Designing a nanobody against a Bacteriovorax response regulator receiver domain

Target, a response regulator receiver domain protein from Bacteriovorax sp. BSW11_IV: MRQGPALMKKIYFIERDRFLREFYEGFGKKYGVECYTDDSGIESTYIIKDMAPDVISLDVKTAIEVGLDEMMNVLNEEVISQIPVVLIQNPDEDLPEVLAKRAKKVLVRPLAIERLIDDLLE

Starting nanobody, numbered sequentially along the chain: QVQLQESGGGLVQAGGSLRLSCAVSGSISGINAIGWYRQAPGKQREFVASIVNGRYRVYRDSVKGRFTISRDNAKNTVYLQMNSLKPEDTAVYYCNAKRLFGIGSPGSDRYWGQGTQVTVSS

Structure prediction before any mutation:
């Protein structure tokens, strides 16, 4: 399998839980993808635009806790709105409609670790 | 490490104004967002405002137009001017410094001040 900087996919994880962020950061080394983490996302409009990730992985609980209106402002920014969003949800969580409408896909925990990168990028 | 010291909190009547200061010291290399969070009793800490990369200002929707964040680089001090204060602005206000992500590192870290009480009476 050939890898290079021009072909490497970028995944931007928005996740408040430090343990999960560290887990996601480890994916890059194993799977040859660039994995970035952010505990809030709402300060990050210009960083996300500049980095141009191939997908944003958004933890639903995180979006609600940091501020749903502020999160939607980021996700619906003109450039960022073209980036696919995949939601990560716990089974017992309500899913706000505005997130569901913006997202390409919803993954429900527990996640199949071996498939996570494919599930995010497909 | 980064140290953050808030000042300027107090008691004010609704409609009044306060200016918070956050003096930043220590190892600030890699810090690319400095701003304010707040926490009311029994609630989760919530985002208020931030300066990103020394120039981009981000605000919680409920404070836009009333609060202004600014930075004096010579003094390494960040200010939050709070106008038209409402009782729902009552909280402990925390200065926060964040590295959104570093060169060669996909993660983020946050540093917190000790907080300053803002109380808005009717």
């Amino acid at each position: 399998m050939r890898q290079g900087p021009a072909l490497m996919k970028k995944i931007y994880f928005i996740e408040r839980d430090r343990f999960l962020r560290e887990f996601y950061e480890g994916f890059g080394k194993k799977y040859g993808v660039e994995c970035y983490t952010d505990d809030s996302g709402i300060e990050s409009t210009y960083i996300i635009k500049d980095m141009a990730p191939d997908v944003i992985s958004l933890d639903v609980k995180t979006a609600i806790e940091v501020g749903l209106d502020e999160m939607m402002n980021v996700l619906n920014e003109e450039v960022i709105s073209q980036i696919p969003v995949v939601l990560i949800q716990n089974p017992d969580e309500d899913l706000p409609e505005v997130l569901a409408k913006r997202a390409k896909k919803v993954l429900v925990r527990p996640l199949a670790i071996e498939r996570l990168i494919d599930d995010l990028l497909e | 490490q980064v140290q953050l010291q808030e000042s300027g909190g107090g008691l004010v009547q609704a409609g009044g104004s306060l200016r918070l200061s956050c003096a930043v010291s220590g190892s600030i290399s890699g810090i690319n967002a400095i701003g304010w969070y707040r926490q009311a009793p029994g609630k989760q800490r919530e985002f208020v405002a931030s300066i990103v990369n020394g120039r981009y200002r981000v605000y919680r929707d409920s404070v836009k137009g009333r609060f202004t964040i600014s930075r004096d680089n010579a003094k390494n001090t960040v200010y939050l001017q709070m106008n038209s204060l409402k009782p729902e602005d009552t909280a402990v206000y925390y200065c926060n410094a964040k590295r959104l992500f570093g060169i060669g590192s996909p993660g983020s870290d946050r540093y917190w001040g000790q907080g300053t009480q803002v109380t808005v009476s009717s």

Nothing here was measured: all structures and all effects on binding are computed predictions.

1. In the binder, Ser50 grazes target Glu43, Leu100 packs against target Ile47, and Phe101 against target Tyr36 and Ile47. What does Ser50Pro + Leu100Asp + Phe101Leu do? Result: The variant is predicted to bind more weakly, so the starting design remains the parent sequence. Pro50 packs against Glu43, but Asp100 only skims Ile47 and Leu101 has no steady partner. Losing both nonpolar contacts at once may be the cost.

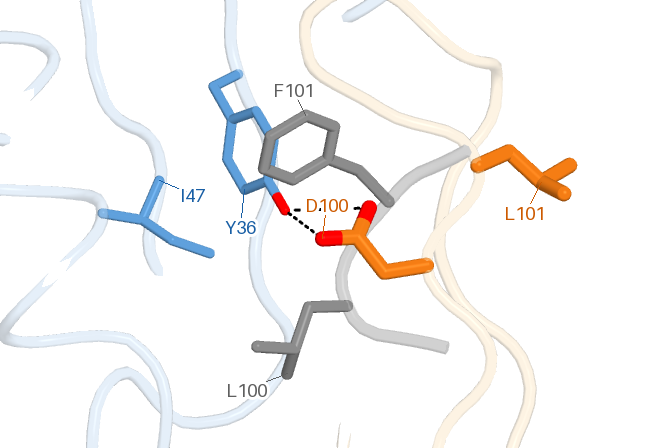
Phe101Leu and Leu100Asp near target Tyr36 and Ile47, overlaid on the new pose, with old side chains gray, new ones orange and target residues blue. Here and below, any dashes link polar atoms that lie close in one sampled model; the text counts only contacts that most of the models share.

2. In the binder's CDR3 loop, Pro106 rests on target Glu25, and the backbone of Gly107 hydrogen-bonds to it. How does Pro106Ser + Gly107Asp fare? Result: It is predicted to diminish binding and is dropped. Ser106 only brushes target Arg18 and Arg21, while Asp107 lies near target Asp39. Lost Glu25 contacts and repulsion between the aspartates could both contribute.

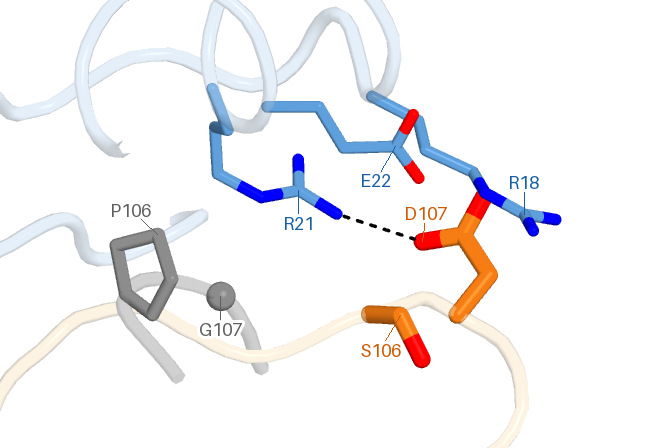
Pro106Ser and Gly107Asp near target Arg18, Arg21 and Glu22, overlaid on the new pose.

3. Binder Tyr56, in CDR2, lies against target Tyr46, and Leu100 against target Ile47. What follows from Tyr56Phe + Leu100Phe? Result: Predicted binding is essentially unchanged, and the parent sequence stays. Phe56 keeps the Tyr46 contact, and Phe100 covers target Ser44 as well as Ile47. Binder Lys98 and Arg110 lose their hydrogen bonds to target Ser40, perhaps offsetting the added packing.

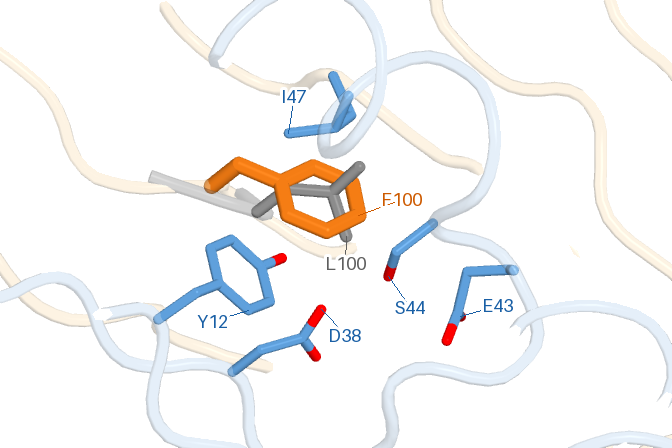
Leu100Phe with target Glu43, Ser44 and Ile47.

4. Binder Arg110, in CDR3, forms salt bridges with target Asp39 and Glu43 and a hydrogen bond to Ser40, while Pro106 meets target Glu25. What comes of Pro106Val + Arg110Leu? Result: Weaker binding is predicted, and neither mutation is kept. Val106 still packs against Glu25, but Leu110 makes only glancing contact with target Arg21 and Asp39. Leucine cannot pair with carboxylates, making the lost bridges the likelier cause.

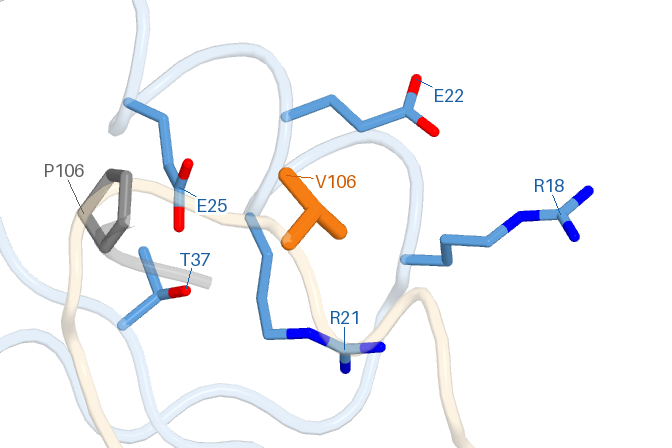
Pro106Val near target Arg21, Glu22 and Glu25, overlaid on the new pose.

5. In CDR2, binder Asn53 hardly reaches target Ile47, and Tyr56 packs against target Tyr46. What does Asn53Arg + Tyr56His do? Result: The pair is predicted to boost binding, and this variant becomes the parent sequence. Arg53 forms a salt bridge with target Asp50, while His56 preserves the Tyr46 contact. A long, positive side chain suits the acidic residue on this helix and plausibly explains the gain, though the mutations were not tested separately.

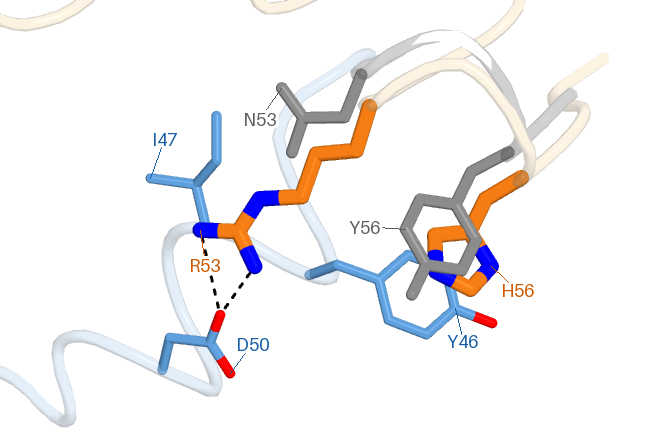
Asn53Arg and Tyr56His with target Tyr46, Ile47 and Asp50.

6. Binder His56 touches target Tyr46, Phe101 now spans target Tyr12, Tyr36, Ile47 and Met51, and Arg110 bridges target Asp39 and Glu43. How does His56Asn + Phe101Leu + Arg110Ser compare? Result: It is predicted to bind much more weakly and is discarded. No reliable complex emerges, so its contacts are unknown. Two rings and a positive charge go together, and their effects cannot be separated.

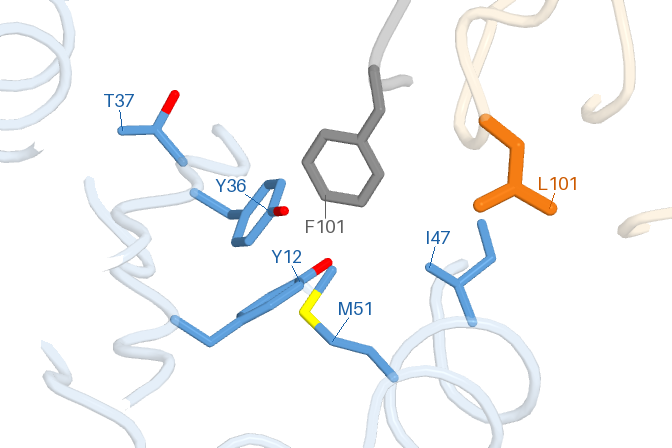
Phe101Leu near target Tyr12, Tyr36, Ile47 and Met51, placed on the parent's pose.

7. With binder Arg53 paired to target Asp50 and His56 against target Tyr46, what happens with Arg53Tyr + His56Val? Result: The change is predicted to diminish binding, leaving the parent sequence in place. Tyr53 packs against target Tyr46 and Ile47, and Val56 still meets Tyr46. The Asp50 bridge is gone, however, as is a hydrogen bond from binder Tyr37 to target Glu43. Packing apparently does not replace these polar contacts.

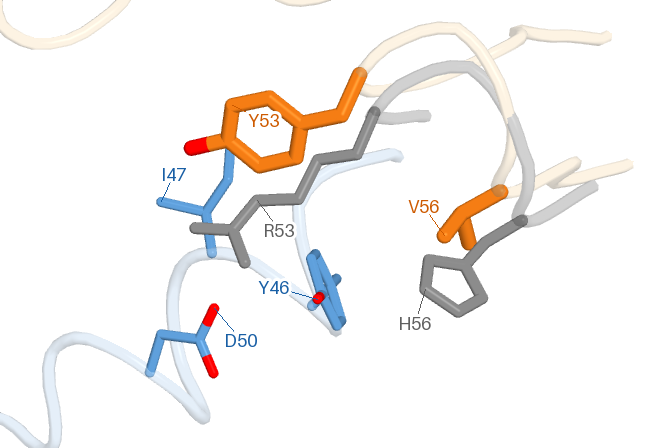
Arg53Tyr and His56Val with target Tyr46, Ile47 and Asp50.

8. Binder Ser108 lightly touches target Arg21 and Thr37 through Asp39, while His56 rests on target Tyr46. What does His56Tyr + Ser108Gly bring? Result: Binding is predicted to stay about level, so the parent sequence is retained. Both new residues keep the old contacts. That tyrosine can return without evident cost supports Arg53 as the source of the gain in variant 5.

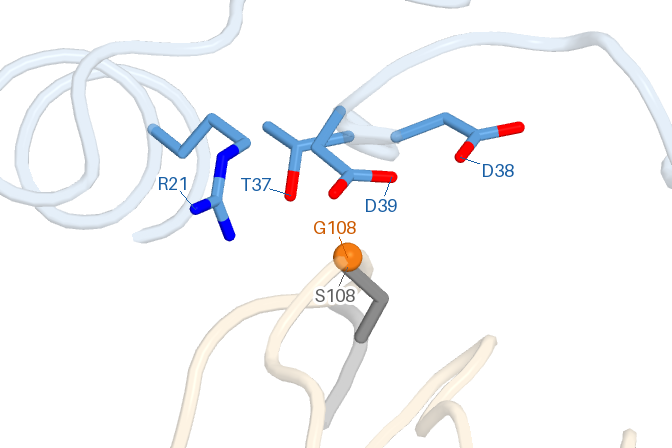
Ser108Gly with target Arg21, Thr37, Asp38 and Asp39.

9. Binder Asn96, in CDR3, just reaches target Glu43, which Arg110 bridges along with target Asp39. What is the effect of Asn96Lys + Arg110His? Result: It is predicted to diminish binding sharply and is set aside. Lys96 takes up salt bridges to both acids, while His110 merely packs against target Arg21 and Asp39. A positive charge supplied from elsewhere seems not to replace arginine's fit here, though Lys96 may carry its own cost.

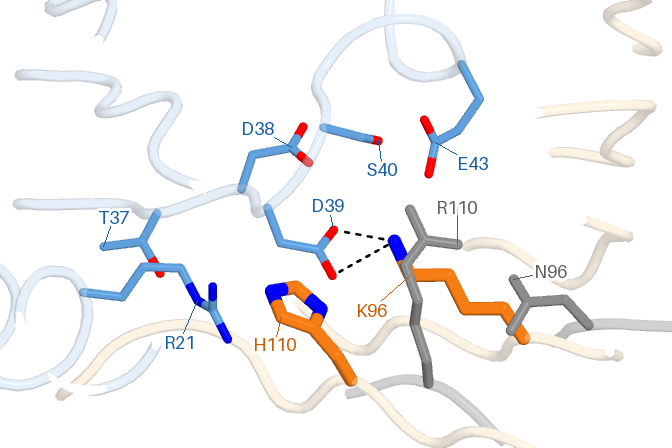
Arg110His and Asn96Lys with target Arg21, Asp39, Ser40 and Glu43.

10. Binder Ala33, in CDR1, sits at the edge of target Glu43, one of Arg110's salt-bridge partners. How does Ala33Lys + Arg110Gly fare? Result: Far weaker binding is predicted, and the variant is rejected. It has no dependable binding geometry. Glycine removes the whole arginine side chain, and lysine may be too long for the space at position 33.

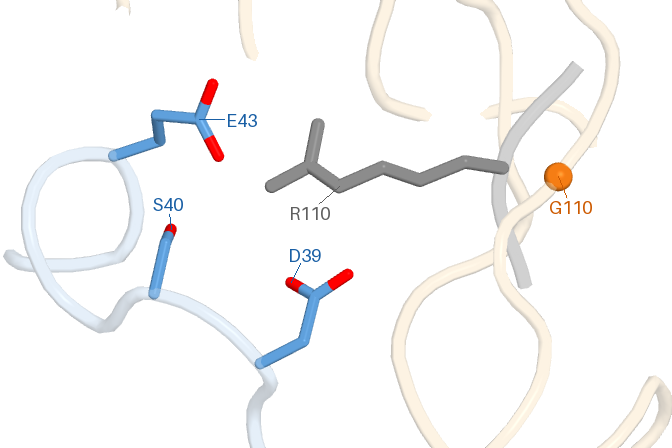
Arg110Gly with target Asp39, Ser40 and Glu43.

11. Binder Ser50, in CDR2, grazes target Glu43, and Ser108 skims target Arg21 and Thr37 through Asp39. What does Ser50Tyr + Ser108Thr do? Result: This variant is predicted to bind much more weakly and is not kept. The model cannot place it with confidence. Both side chains grow, so crowding is possible, but the serines' light contacts do not explain the loss.

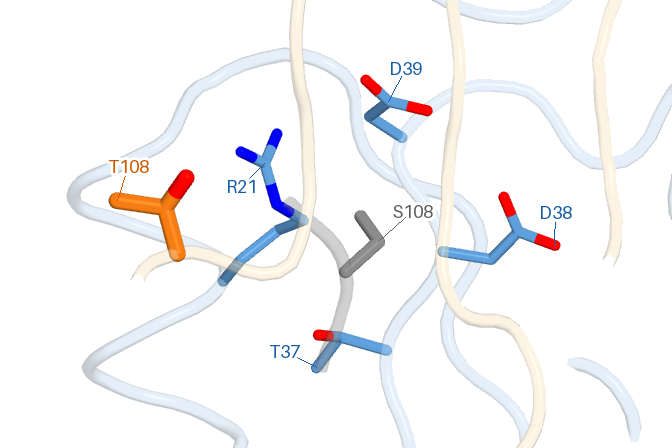
Ser108Thr near target Arg21, Thr37, Asp38 and Asp39, placed on the parent's pose.

12. Binder Phe101 packs against target Tyr12, Tyr36, Ile47 and Met51, whereas Asp109 has no steady partner. What follows from Phe101Pro + Asp109Glu? Result: The variant is predicted to bind more tightly and takes over as the parent sequence. Pro101 meets target Tyr12, Thr37 and Asp38, while Glu109 still lacks a stable contact. Proline restricts the backbone and may shape CDR3 against the target's strand in a way leucine could not, although Glu109 could contribute indirectly.

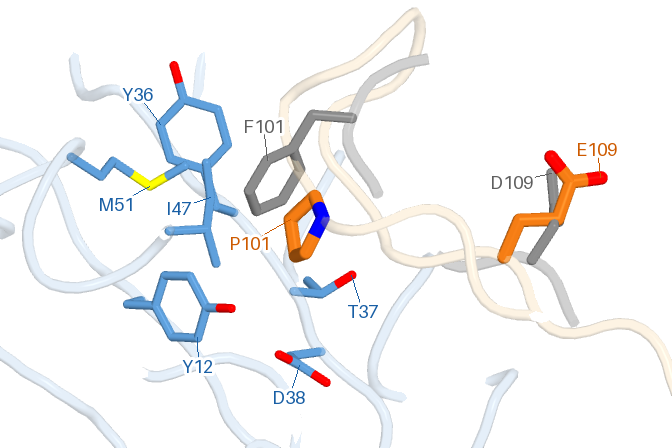
Phe101Pro and Asp109Glu with target Tyr12, Tyr36, Thr37 and Asp38.

13. Binder Ser50 and Tyr59, both in CDR2, make slight contact with target Glu43 and Glu70, respectively. What comes of Ser50Asp + Tyr59Phe? Result: A large drop in binding is predicted, so the parent sequence stands. No trustworthy complex is obtained. Asp50 in the binder would bring a negative charge near target Glu43, a plausible source of repulsion, but Phe59 cannot be excluded.

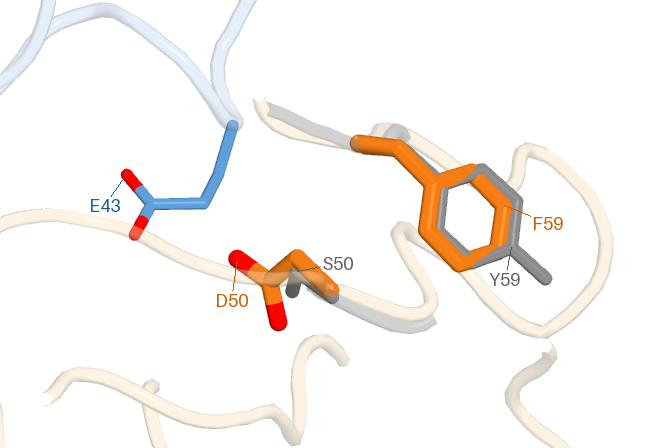
Ser50Asp and Tyr59Phe with target Glu43, placed on the parent's pose.

14. Binder Ser108 now hydrogen-bonds to the backbone of target Thr37 and Asp39, and Arg110 bridges target Asp39 and Glu43. How does Ser108Ile + Arg110Lys compare? Result: It is predicted to diminish binding greatly and is dropped. Its placement on the target is uncertain. Isoleucine may crowd the close backbone approach, and lysine, although positive, lacks arginine's broad, forked hydrogen-bonding group.

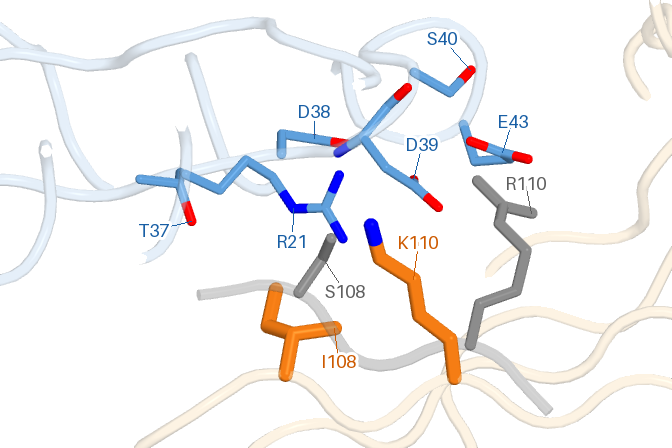
Arg110Lys and Ser108Ile near target Thr37, Asp39 and Glu43, placed on the parent's pose.

15. Binder Ala33 now packs against target Glu43, while Pro106 rests on target Glu25 and shares a backbone hydrogen bond with target Thr37. What does Ala33Asp + Pro106Ser do? Result: Binding is predicted to be far weaker, and neither mutation survives. Asp33 puts a like charge beside Glu43, and Ser106 loses the Thr37 bond and only brushes Glu25. Repulsion and a looser loop are both plausible causes.

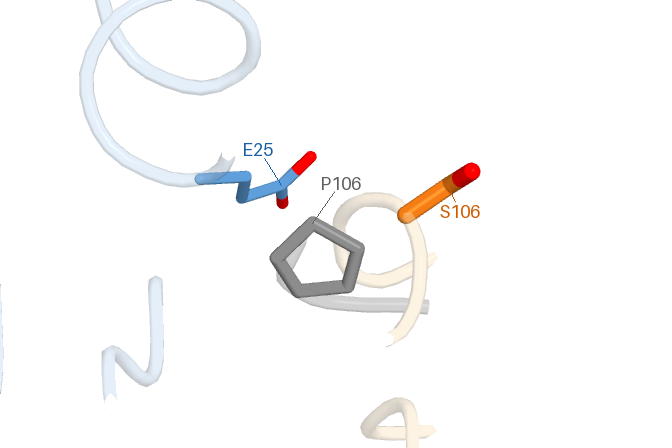
Pro106Ser with target Glu25, overlaid on the new pose.

16. Binder Asn32, in CDR1, has no steady contact, Leu100 packs against target Ser44 and Ile47, and Gly102 skims target Tyr36. What happens with Asn32Gly + Leu100Asp + Gly102Ser? Result: The combination is predicted to boost binding and becomes the parent sequence. Gly32 has no stable partner, Asp100 grazes Ile47, and Ser102 brushes target Tyr36, Ile47 and Met51. These contacts do not explain the gain, though binder Tyr37 and Phe47 gain packing against target Glu43, and Val52 against Ile47. Leu100Asp also appeared in variant 1, so its effect may depend on its neighbors.

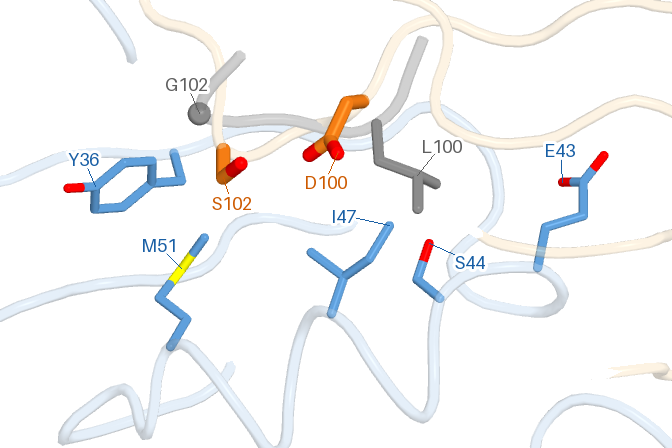
Leu100Asp and Gly102Ser with target Tyr36, Ser44, Ile47 and Met51.

17. Binder Lys98, in CDR3, forms salt bridges with target Asp38 and Asp39, and Pro101 packs against target Tyr12, Asp38 and Ile47. How does Lys98Asn + Pro101Phe fare? Result: It is predicted to bind far more weakly and is discarded. No convincing complex is modelled. Phe101 was tolerated in earlier parents, which points toward the lost lysine charge, but the loop may now rely on proline too.

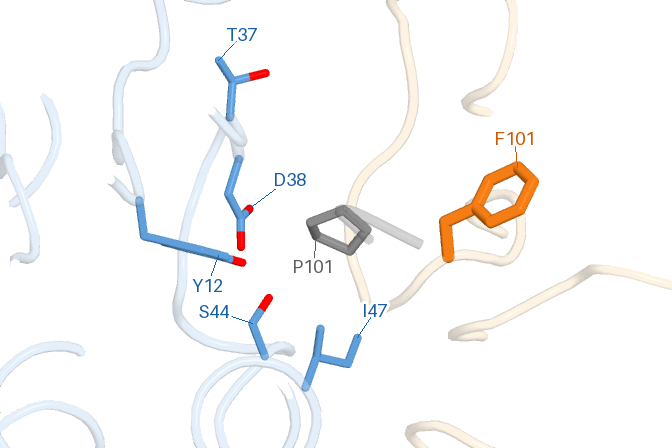
Pro101Phe near target Tyr12, Asp38 and Ile47, placed on the parent's pose.

18. Binder His56 meets target Tyr46, Ser102 brushes target Tyr36, Ile47 and Met51, and Arg110 engages target Asp39, Ser40 and Glu43. What does His56Trp + Ser102Met + Arg110Tyr bring? Result: The trio is predicted to diminish binding substantially, and the parent sequence is kept. Trp56 packs against Tyr46, Met102 against Met51, and Tyr110 hydrogen-bonds to Asp39. These neutral contacts probably cannot make up for arginine's two salt bridges.

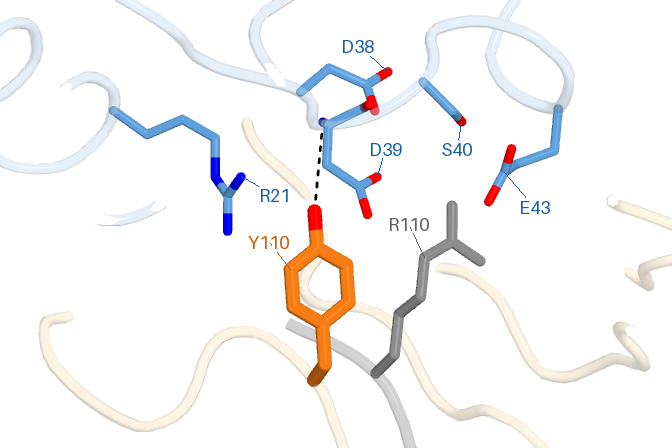
Arg110Tyr with target Arg21, Asp39, Ser40 and Glu43.

The best design is variant 16, carrying Asn32Gly + Asn53Arg + Tyr56His + Leu100Asp + Phe101Pro + Gly102Ser + Asp109Glu. It is predicted to bind far more tightly than the start, with a confidently modelled interface.

Final nanobody: QVQLQESGGGLVQAGGSLRLSCAVSGSISGIGAIGWYRQAPGKQREFVASIVRGRHRVYRDSVKGRFTISRDNAKNTVYLQMNSLKPEDTAVYYCNAKRDPSIGSPGSERYWGQGTQVTVSS

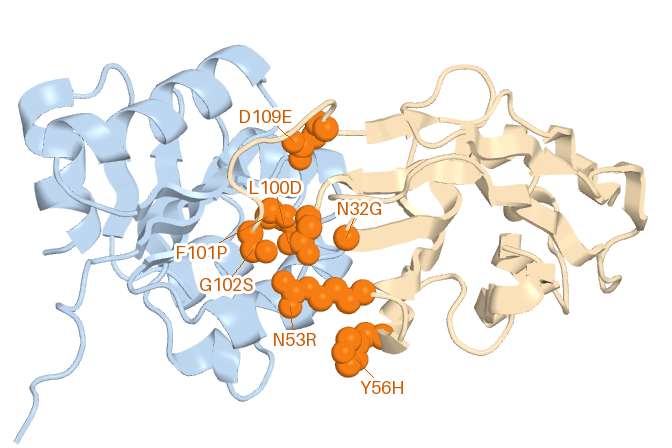
The final complex, with the target pale blue, the binder pale orange and side chains that differ from the start as orange spheres.

The predictions favor a binder that meets this acidic surface with well-placed positive charges: Lys98 at target Asp38 and Asp39, Arg110 at target Asp39, Ser40 and Glu43, and Arg53 at target Asp50. Every variant replacing Arg110 is predicted to bind more weakly, even with lysine, although each carries other mutations.

Around these charges, the predictions favor proline at binder positions 101 and 106, a ring at 56 against target Tyr46, and small residues at 33, 50 and 108. Binder Val52 packs against target Glu43 and Ile47, and Arg99 hydrogen-bonds to target Thr37. The framework also takes part, with Tyr37 and Phe47 at target Glu43, Arg60 at target Glu70, and Asp61 at target Asn73.

The changes to avoid, on these predictions, are trading salt bridges for packing, enlarging those small residues, and adding acids at binder positions 33, 50 or 107. Negative charge is not ruled out everywhere, since the best design holds Glu109 near target Asp38 and Asp39.